# Antibody Fv variants against a sigma factor from *Clostridioides difficile*

The target is an RNA polymerase sigma factor from *Clostridioides difficile*, possibly one domain of it. Sigma factors guide RNA polymerase to promoters. The binder is an antibody Fv with a heavy chain (H:) and a light chain (L:). Structures and binding outcomes alike are computed; they reflect predicted interface quality, and no experiment stands behind them.

Target sequence: MLIYLAIIDSKEERIKFEEIYIKYKKLMFYVANQILKDDVLAEDAVHSSFFKIIDNLDKVNDVNSPKTKGFVVIIVKRISINIYNRRKKEEIVILMMITIIQLFRFID

Starting binder sequence: VH: QVQLQQSGGGSVKPGGSLKLSCSASGFTVSDYTMSWVRQTPEKRLEWVASMSTDGETYYPDTVKGRFTISRDTVKNIVYLQMSSLRSEDTAMYYCVRSDRKTAYWGQGTTVTVSS VL: DVLLTQTPLSLPVSLGEQASISCRSSQSLGEILAPFLLEWYLQKPGQSPKLLIYKASSRASGVPDRFSGSGSGTDFTLKISRVEAEDLGIYYCFQKLHLRQTFGGGTKLEIK

Numbering runs sequentially along each chain. Binder residues carry a chain prefix; target residues have none.

The site combines a short loop, I8 to S10, with faces of the neighboring helices. It mixes acidic residues (D9, E13, D55, D58) with a hydrophobic patch around I7, F51 and I54. In the starting model, H:R100 and H:K101 form salt bridges with E13 and D58, while L:K55 and L:K96 pair with D55 and D9. The light-chain residues L:I32, L:L33 and L:F36 cover F51. The backbones of H:D31 and H:T33 hydrogen-bond to the backbones of K11 and D9.

## 1. H:D54->E + L:F36->H

What H:D54->E + L:F36->H does, basically, is reduce predicted binding. The parent sequence is unchanged. In the parent, H:D54 in CDR-H2 only grazes R14, while L:F36 in CDR-L1 rests against I7, F51 and D55. The model gives no dependable placement for either new side chain, so the contacts do not explain the drop or divide it between the substitutions.

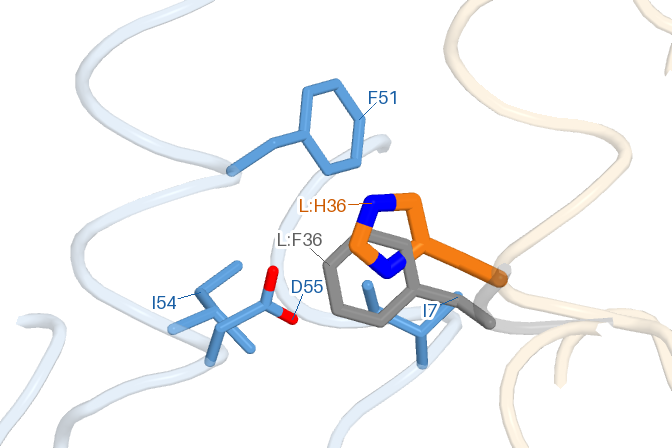
Close-up of L:F36->H, with the old side chain in gray, the new one in orange and target residues I7, F51, I54 and D55 in blue. Dashes in these pictures mark polar contacts in a single prediction; the text follows the consensus of the predictions, so the two can differ.

## 2. H:S98->L + L:L33->M

Following H:S98->L + L:L33->M, the complex with the target is predicted to be about equally stable. The parent sequence stays. In CDR-H3, H:L98 keeps the contact with D9 that H:S98 had. In CDR-L1, L:M33 still lies against F51, as L:L33 did. Leucine and methionine are both hydrophobic, which probably explains why that exchange is tolerated.

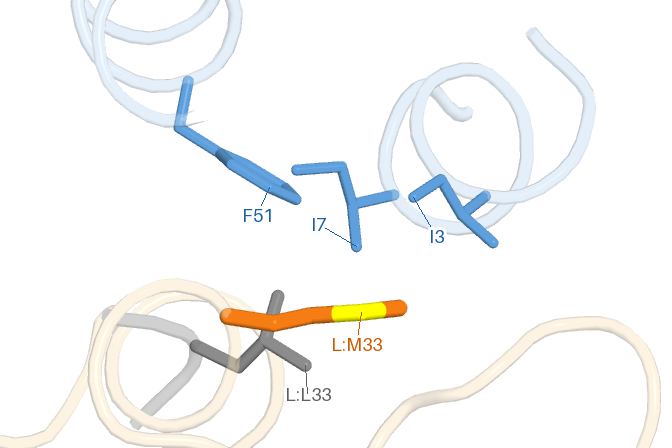
Close-up of L:L33->M beside target residues I3, I7 and F51.

## 3. L:I32->E + L:F36->H

If you make L:I32->E + L:F36->H in this binder, predicted binding to the target goes down. The parent sequence is retained. Both positions are in CDR-L1, where L:I32 touches F51 and L:F36 covers I7, F51 and D55. The variant has no reliable modeled contacts, so the cause stays open, as does the share owed to each substitution.

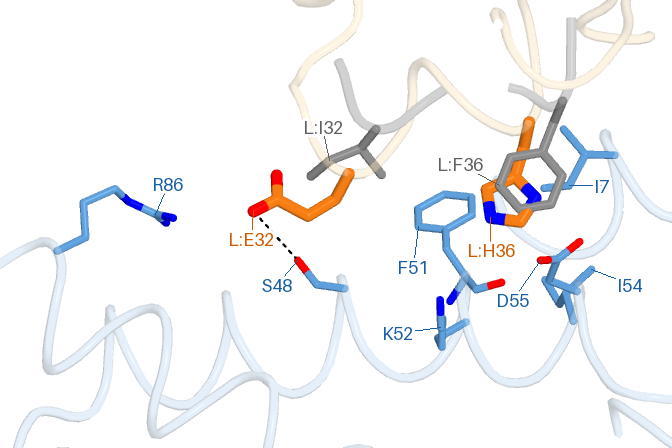
Close-up of L:F36->H and L:I32->E near target residues S48, F51 and D55.

## 4. H:D31->N + H:D54->A + L:I32->E

Note re H:D31->N + H:D54->A + L:I32->E: this weakens predicted affinity for the target. None of the three is carried forward. H:D31 in CDR-H1 holds K11 through a backbone-to-backbone hydrogen bond, H:D54 has only a marginal contact with R14, and L:I32 sits against F51. The new contacts cannot be read with any certainty, so the loss cannot be assigned.

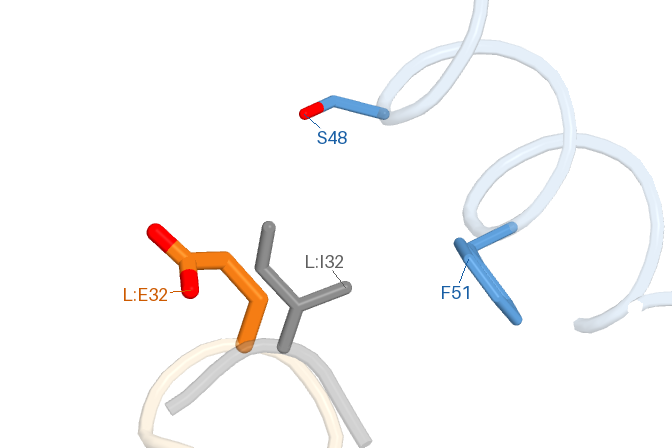
Close-up of L:I32->E, laid onto the earlier design's pose, with target residues S48 and F51.

## 5. L:F36->L + L:L99->Q

Relative to the parent sequence, L:F36->L + L:L99->Q makes the predicted interaction with the target neither stronger nor weaker. The parent remains in place. L:L36 keeps the contact with F51 but gives up those with I7 and D55, while neighboring L:L37 now presses on I7. In CDR-L3, the side chain of L:Q99 hydrogen-bonds to the backbone of A6, where L:L99 made only slight contact. The gains may simply offset the losses.

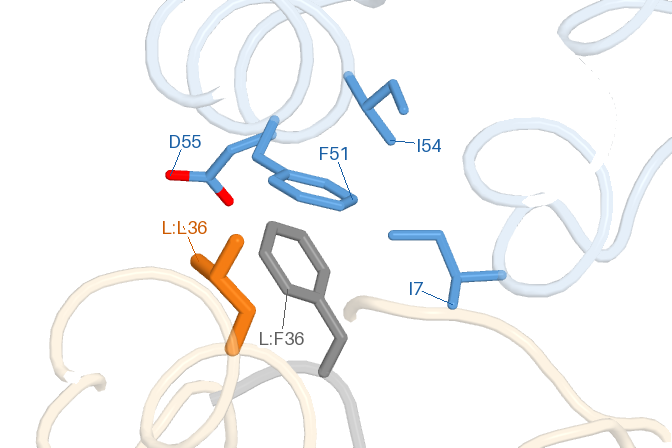
Close-up of L:F36->L with target residues I7, F51, I54 and D55.

## 6. L:I32->N + L:F36->L

What is modeled in this case is L:I32->N + L:F36->L, and it appears to impair predicted binding to the target. The parent sequence holds. L:F36->L also occurs in the preceding, neutral variant, which draws suspicion toward L:N32. Asparagine is polar and may be a poor substitute for isoleucine against F51. Still, L:L99->Q is absent here, and the new contacts are unresolved, so this is only a suggestion.

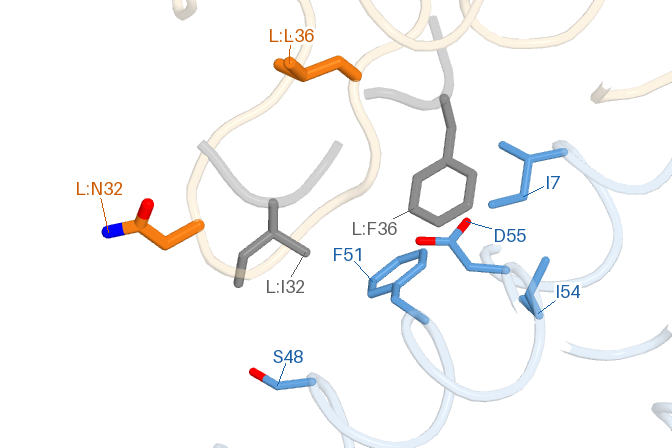
Close-up of L:F36->L and L:I32->N near target residues I7, S48, F51 and D55.

## 7. H:Y58->D + L:F36->H

What H:Y58->D + L:F36->H does, basically, is boost predicted binding. Both substitutions are carried into a new parent sequence. L:H36 keeps contact with I7 and F51 and adds a hydrogen bond to D55. The backbone of L:H98, in CDR-L3, also gains a hydrogen bond with the backbone of A6. Histidine can both pack and hydrogen-bond, which plausibly suits this mixed patch. Position H:58, in CDR-H2, has no steady target contact before or after, so its contribution is unclear, especially as L:F36->H also appears in two weaker variants.

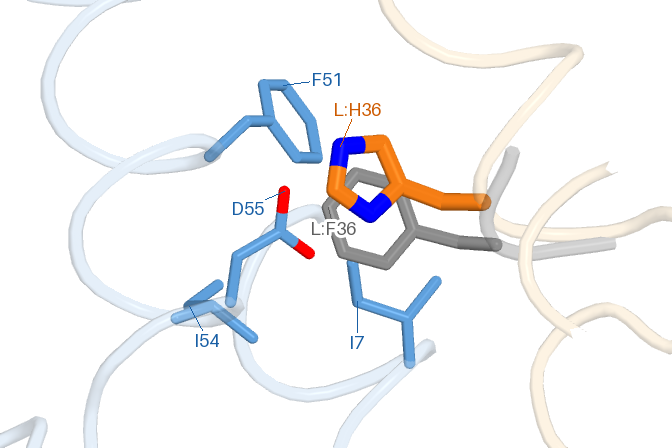
Close-up of L:F36->H with target residues I7, F51, I54 and D55.

## 8. H:S98->E + H:D99->L + L:L37->Y

Following H:S98->E + H:D99->L + L:L37->Y, the complex with the target is predicted to be less stable. The parent sequence stays. H:S98 lies against D9, H:D99 sits near E13 with the same negative charge, and L:L37 lightly touches I7. No trustworthy arrangement emerges for the replacements. One likely contributor is H:E98, which would bring an acid toward acidic D9.

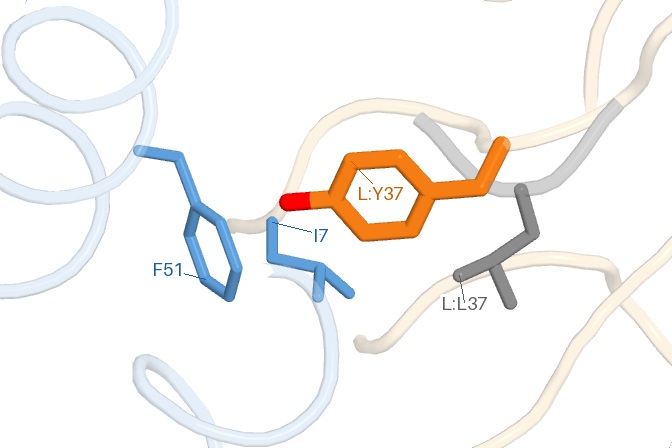
Close-up of L:L37->Y, laid onto the earlier design's pose, with target residues I7 and F51.

## 9. L:L37->F + L:K55->L + L:L97->R

If you make L:L37->F + L:K55->L + L:L97->R in this binder, predicted binding to the target goes down sharply. None of these is kept. L:L37 and L:L97 contribute only light contacts, with I7 and with A6 and I7. L:K55 in CDR-L2 does more, forming a salt bridge with D55. Leucine has no charge with which to replace it, a probable part of the loss, though the three substitutions are not separated.

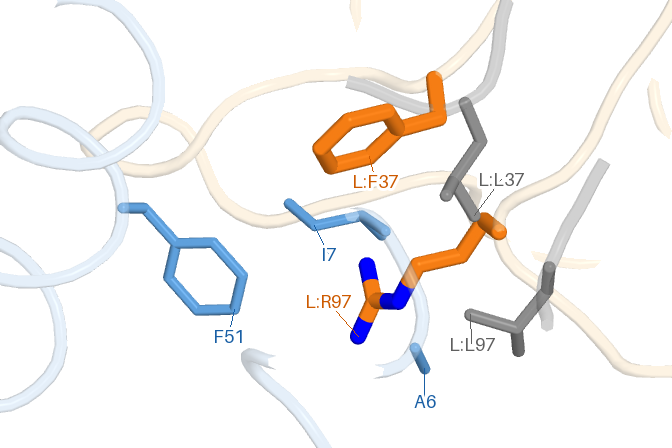
Close-up of L:L97->R and L:L37->F, laid onto the earlier design's pose, with target residues A6, I7 and F51.

## 10. H:D31->G + H:T53->S + H:R100->Q

Note re H:D31->G + H:T53->S + H:R100->Q: this greatly weakens predicted affinity for the target. The parent sequence is unchanged. H:D31 and H:T53 both contact K11. H:R100 in CDR-H3 forms a salt bridge with E13, and its side chain also hydrogen-bonds to the backbone of I54. Glutamine is uncharged and cannot maintain the salt bridge, which may account for some of the damage.

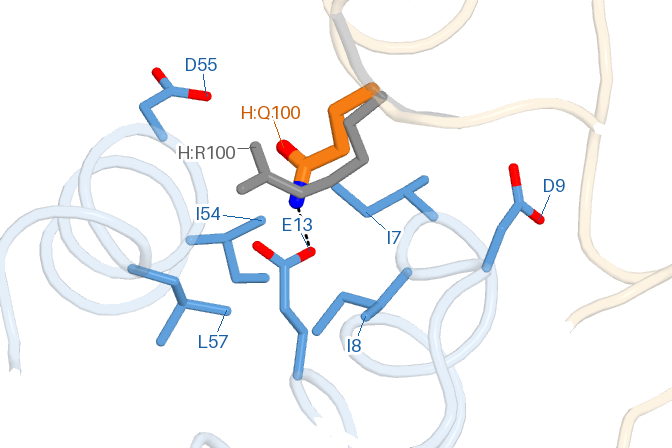
Close-up of H:R100->Q near target residues D9, E13, I54 and D55.

## 11. H:Y32->F + H:S98->D

Relative to the parent sequence, H:Y32->F + H:S98->D makes the predicted interaction with the target much weaker. Neither substitution is retained. H:Y32 in CDR-H1 contacts S10, and H:S98 contacts D9. The variant's own contacts are uncertain, but H:D98 would put a negative charge near D9, and repulsion is a reasonable suspect. The effect of removing the tyrosine hydroxyl is not isolated.

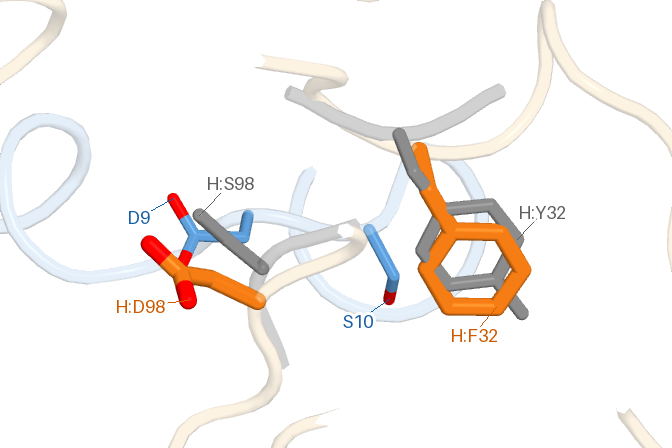
Close-up of H:Y32->F and H:S98->D with target residues D9 and S10.

## 12. H:S98->R + L:I32->E

What is modeled in this case is H:S98->R + L:I32->E, and it appears to enhance predicted binding to the target. Both substitutions join the parent sequence. H:R98 still lies against D9 and now forms a salt bridge with it, a natural match of opposite charges. L:E32 hydrogen-bonds to S48 while keeping contact with F51. L:I32->E also features in two weaker variants, so its benefit may depend on context, and the credit here is shared.

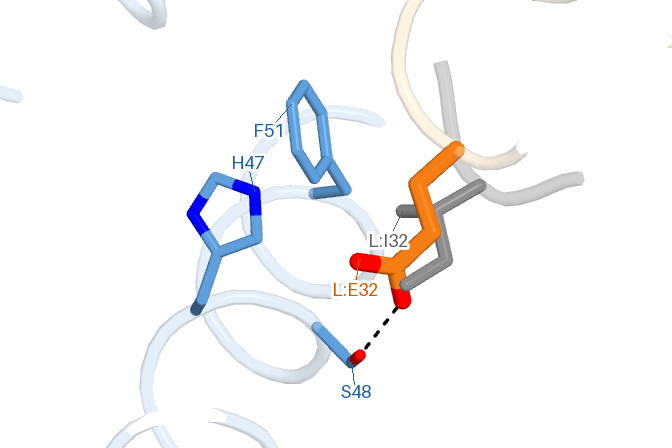
Close-up of L:I32->E with target residues H47, S48 and F51.

## 13. H:R98->K + H:R100->L + L:H36->P

What H:R98->K + H:R100->L + L:H36->P does, basically, is sharply reduce predicted binding. The parent sequence holds. H:R98 and H:R100 pair with D9 and E13, and L:H36 rests on I7 and F51. Lysine at H:98 retains the positive charge, but leucine at H:100 cannot pair with E13, a likely contributor. The replacement contacts remain unsettled, so the substitutions cannot be ranked.

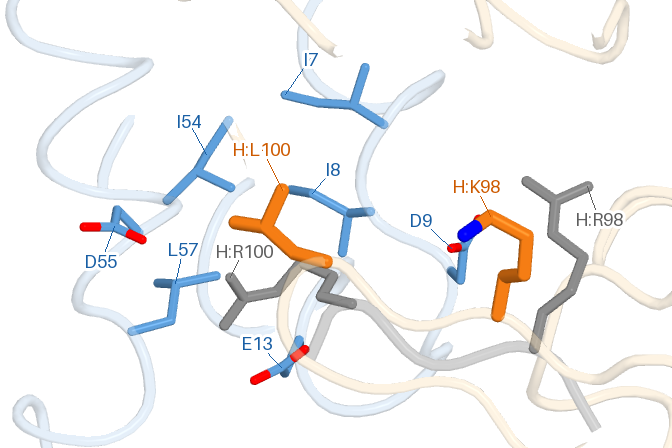
Close-up of H:R100->L and H:R98->K near target residues D9, E13 and I54.

## 14. H:T33->A + L:L33->R

Following H:T33->A + L:L33->R, the complex with the target is predicted to be less stable. Neither change is carried forward. H:A33 preserves the backbone hydrogen bond with D9. L:R33 stays against F51 but loses I3, and neighboring L:E32 loses its own contact with F51. A charged arginine is probably less at home than leucine beside these hydrophobic residues.

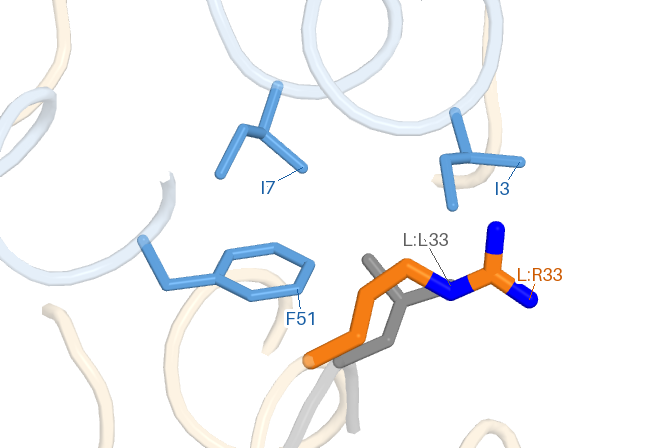
Close-up of L:L33->R with target residues I3, I7 and F51.

## 15. H:Y32->R + L:L33->V + L:K96->Y

If you make H:Y32->R + L:L33->V + L:K96->Y in this binder, predicted binding to the target drops steeply. The parent sequence stays. H:Y32 touches S10, L:L33 covers I3 and F51, and L:K96 in CDR-L3 forms a salt bridge with D9. Tyrosine lacks lysine's positive charge, so losing that pairing may matter, but the combination does not isolate it.

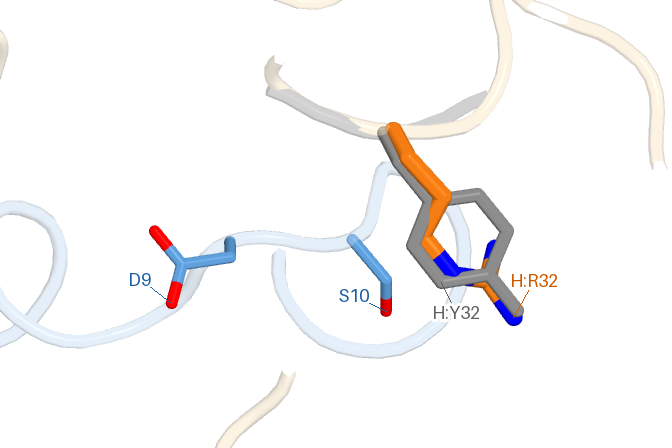
Close-up of H:Y32->R, laid onto the earlier design's pose, with target residues D9 and S10.

## 16. L:G30->D + L:L37->I + L:H98->G

Note re L:G30->D + L:L37->I + L:H98->G: this improves predicted affinity for the target. All three enter the parent sequence. L:D30 in CDR-L1 gains a hydrogen bond to H47 and lies against it, where L:G30 had no steady contact. L:I37 touches I7 more lightly than L:L37 did. L:G98 keeps the backbone hydrogen bond with A6, which needs no side chain. The new contact with H47 is the most visible gain, though not a separately tested one.

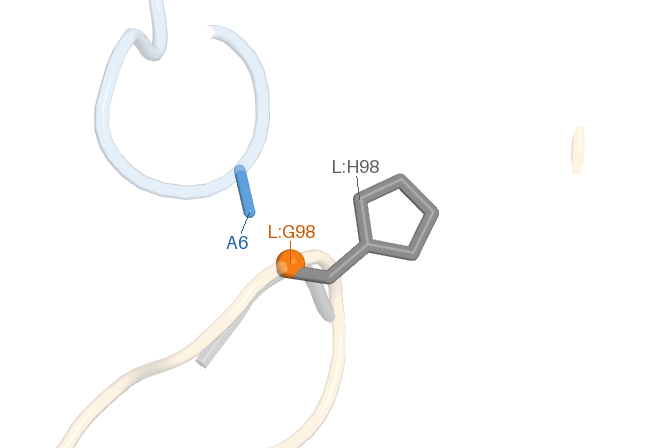
Close-up of L:H98->G with target residue A6.

## 17. L:G98->N + L:R100->T + L:Q101->M

Relative to the parent sequence, L:G98->N + L:R100->T + L:Q101->M makes the predicted interaction with the target stronger. All three are carried forward. L:N98 retains the backbone hydrogen bond with A6 and adds packing against it, probably because asparagine supplies a side chain that glycine lacks. L:T100 and L:M101, like their predecessors, have no steady target contact. Elsewhere, the side chain of H:K101 gains a hydrogen bond to the backbone of D55, and L:D30 reaches I3.

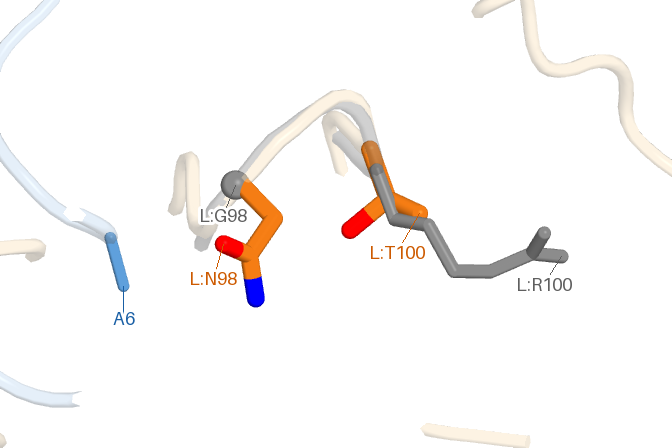
Close-up of L:G98->N and L:R100->T with target residue A6.

## Overall best and what the target favors

The last variant is the overall best, predicted to bind far better than the starting design.

Final binder sequence: VH: QVQLQQSGGGSVKPGGSLKLSCSASGFTVSDYTMSWVRQTPEKRLEWVASMSTDGETDYPDTVKGRFTISRDTVKNIVYLQMSSLRSEDTAMYYCVRRDRKTAYWGQGTTVTVSS VL: DVLLTQTPLSLPVSLGEQASISCRSSQSLDEELAPHILEWYLQKPGQSPKLLIYKASSRASGVPDRFSGSGSGTDFTLKISRVEAEDLGIYYCFQKLNLTMTFGGGTKLEIK

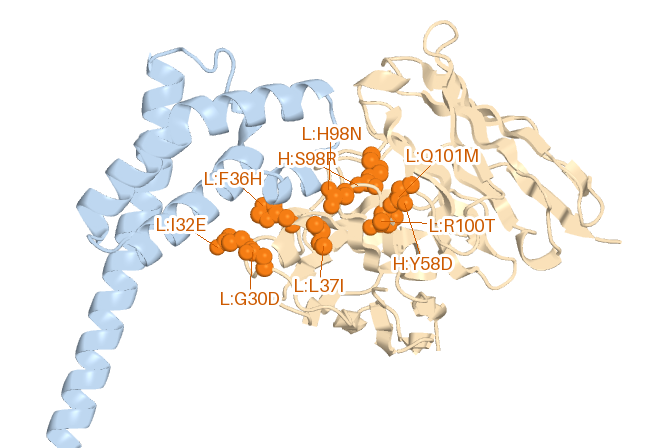
The whole final complex, with the target in pale blue, the binder in pale orange and the side chains that differ from the start as orange spheres.

The predictions favor a binder that answers this target's acids with positive charge. Arginine at H:98 and H:100 faces D9 and E13, lysine at H:101 faces D58, and lysines at L:55 and L:96 face D55 and D9. Variants replacing H:R100, L:K55 or L:K96 with uncharged residues all fall sharply, though always alongside other changes. Acids at H:98 appear only in weaker variants, so negative charge near D9 is best avoided.

Around F51, the light chain needs side chains that pack, some with a polar group as well. Leucine suits L:33, methionine seems tolerated, and arginine looks less suitable. Histidine at L:36 and glutamate at L:32 work in the final context, but both also occur in weaker variants, so neither is a safe change by itself. Aspartate at L:30 fits H47.

Finally, the backbone hydrogen bonds from H:31, H:33 and L:98 to K11, D9 and A6 call for preserved loop shape more than a particular side chain. At L:98, both glycine and asparagine keep that bond, and asparagine adds contact.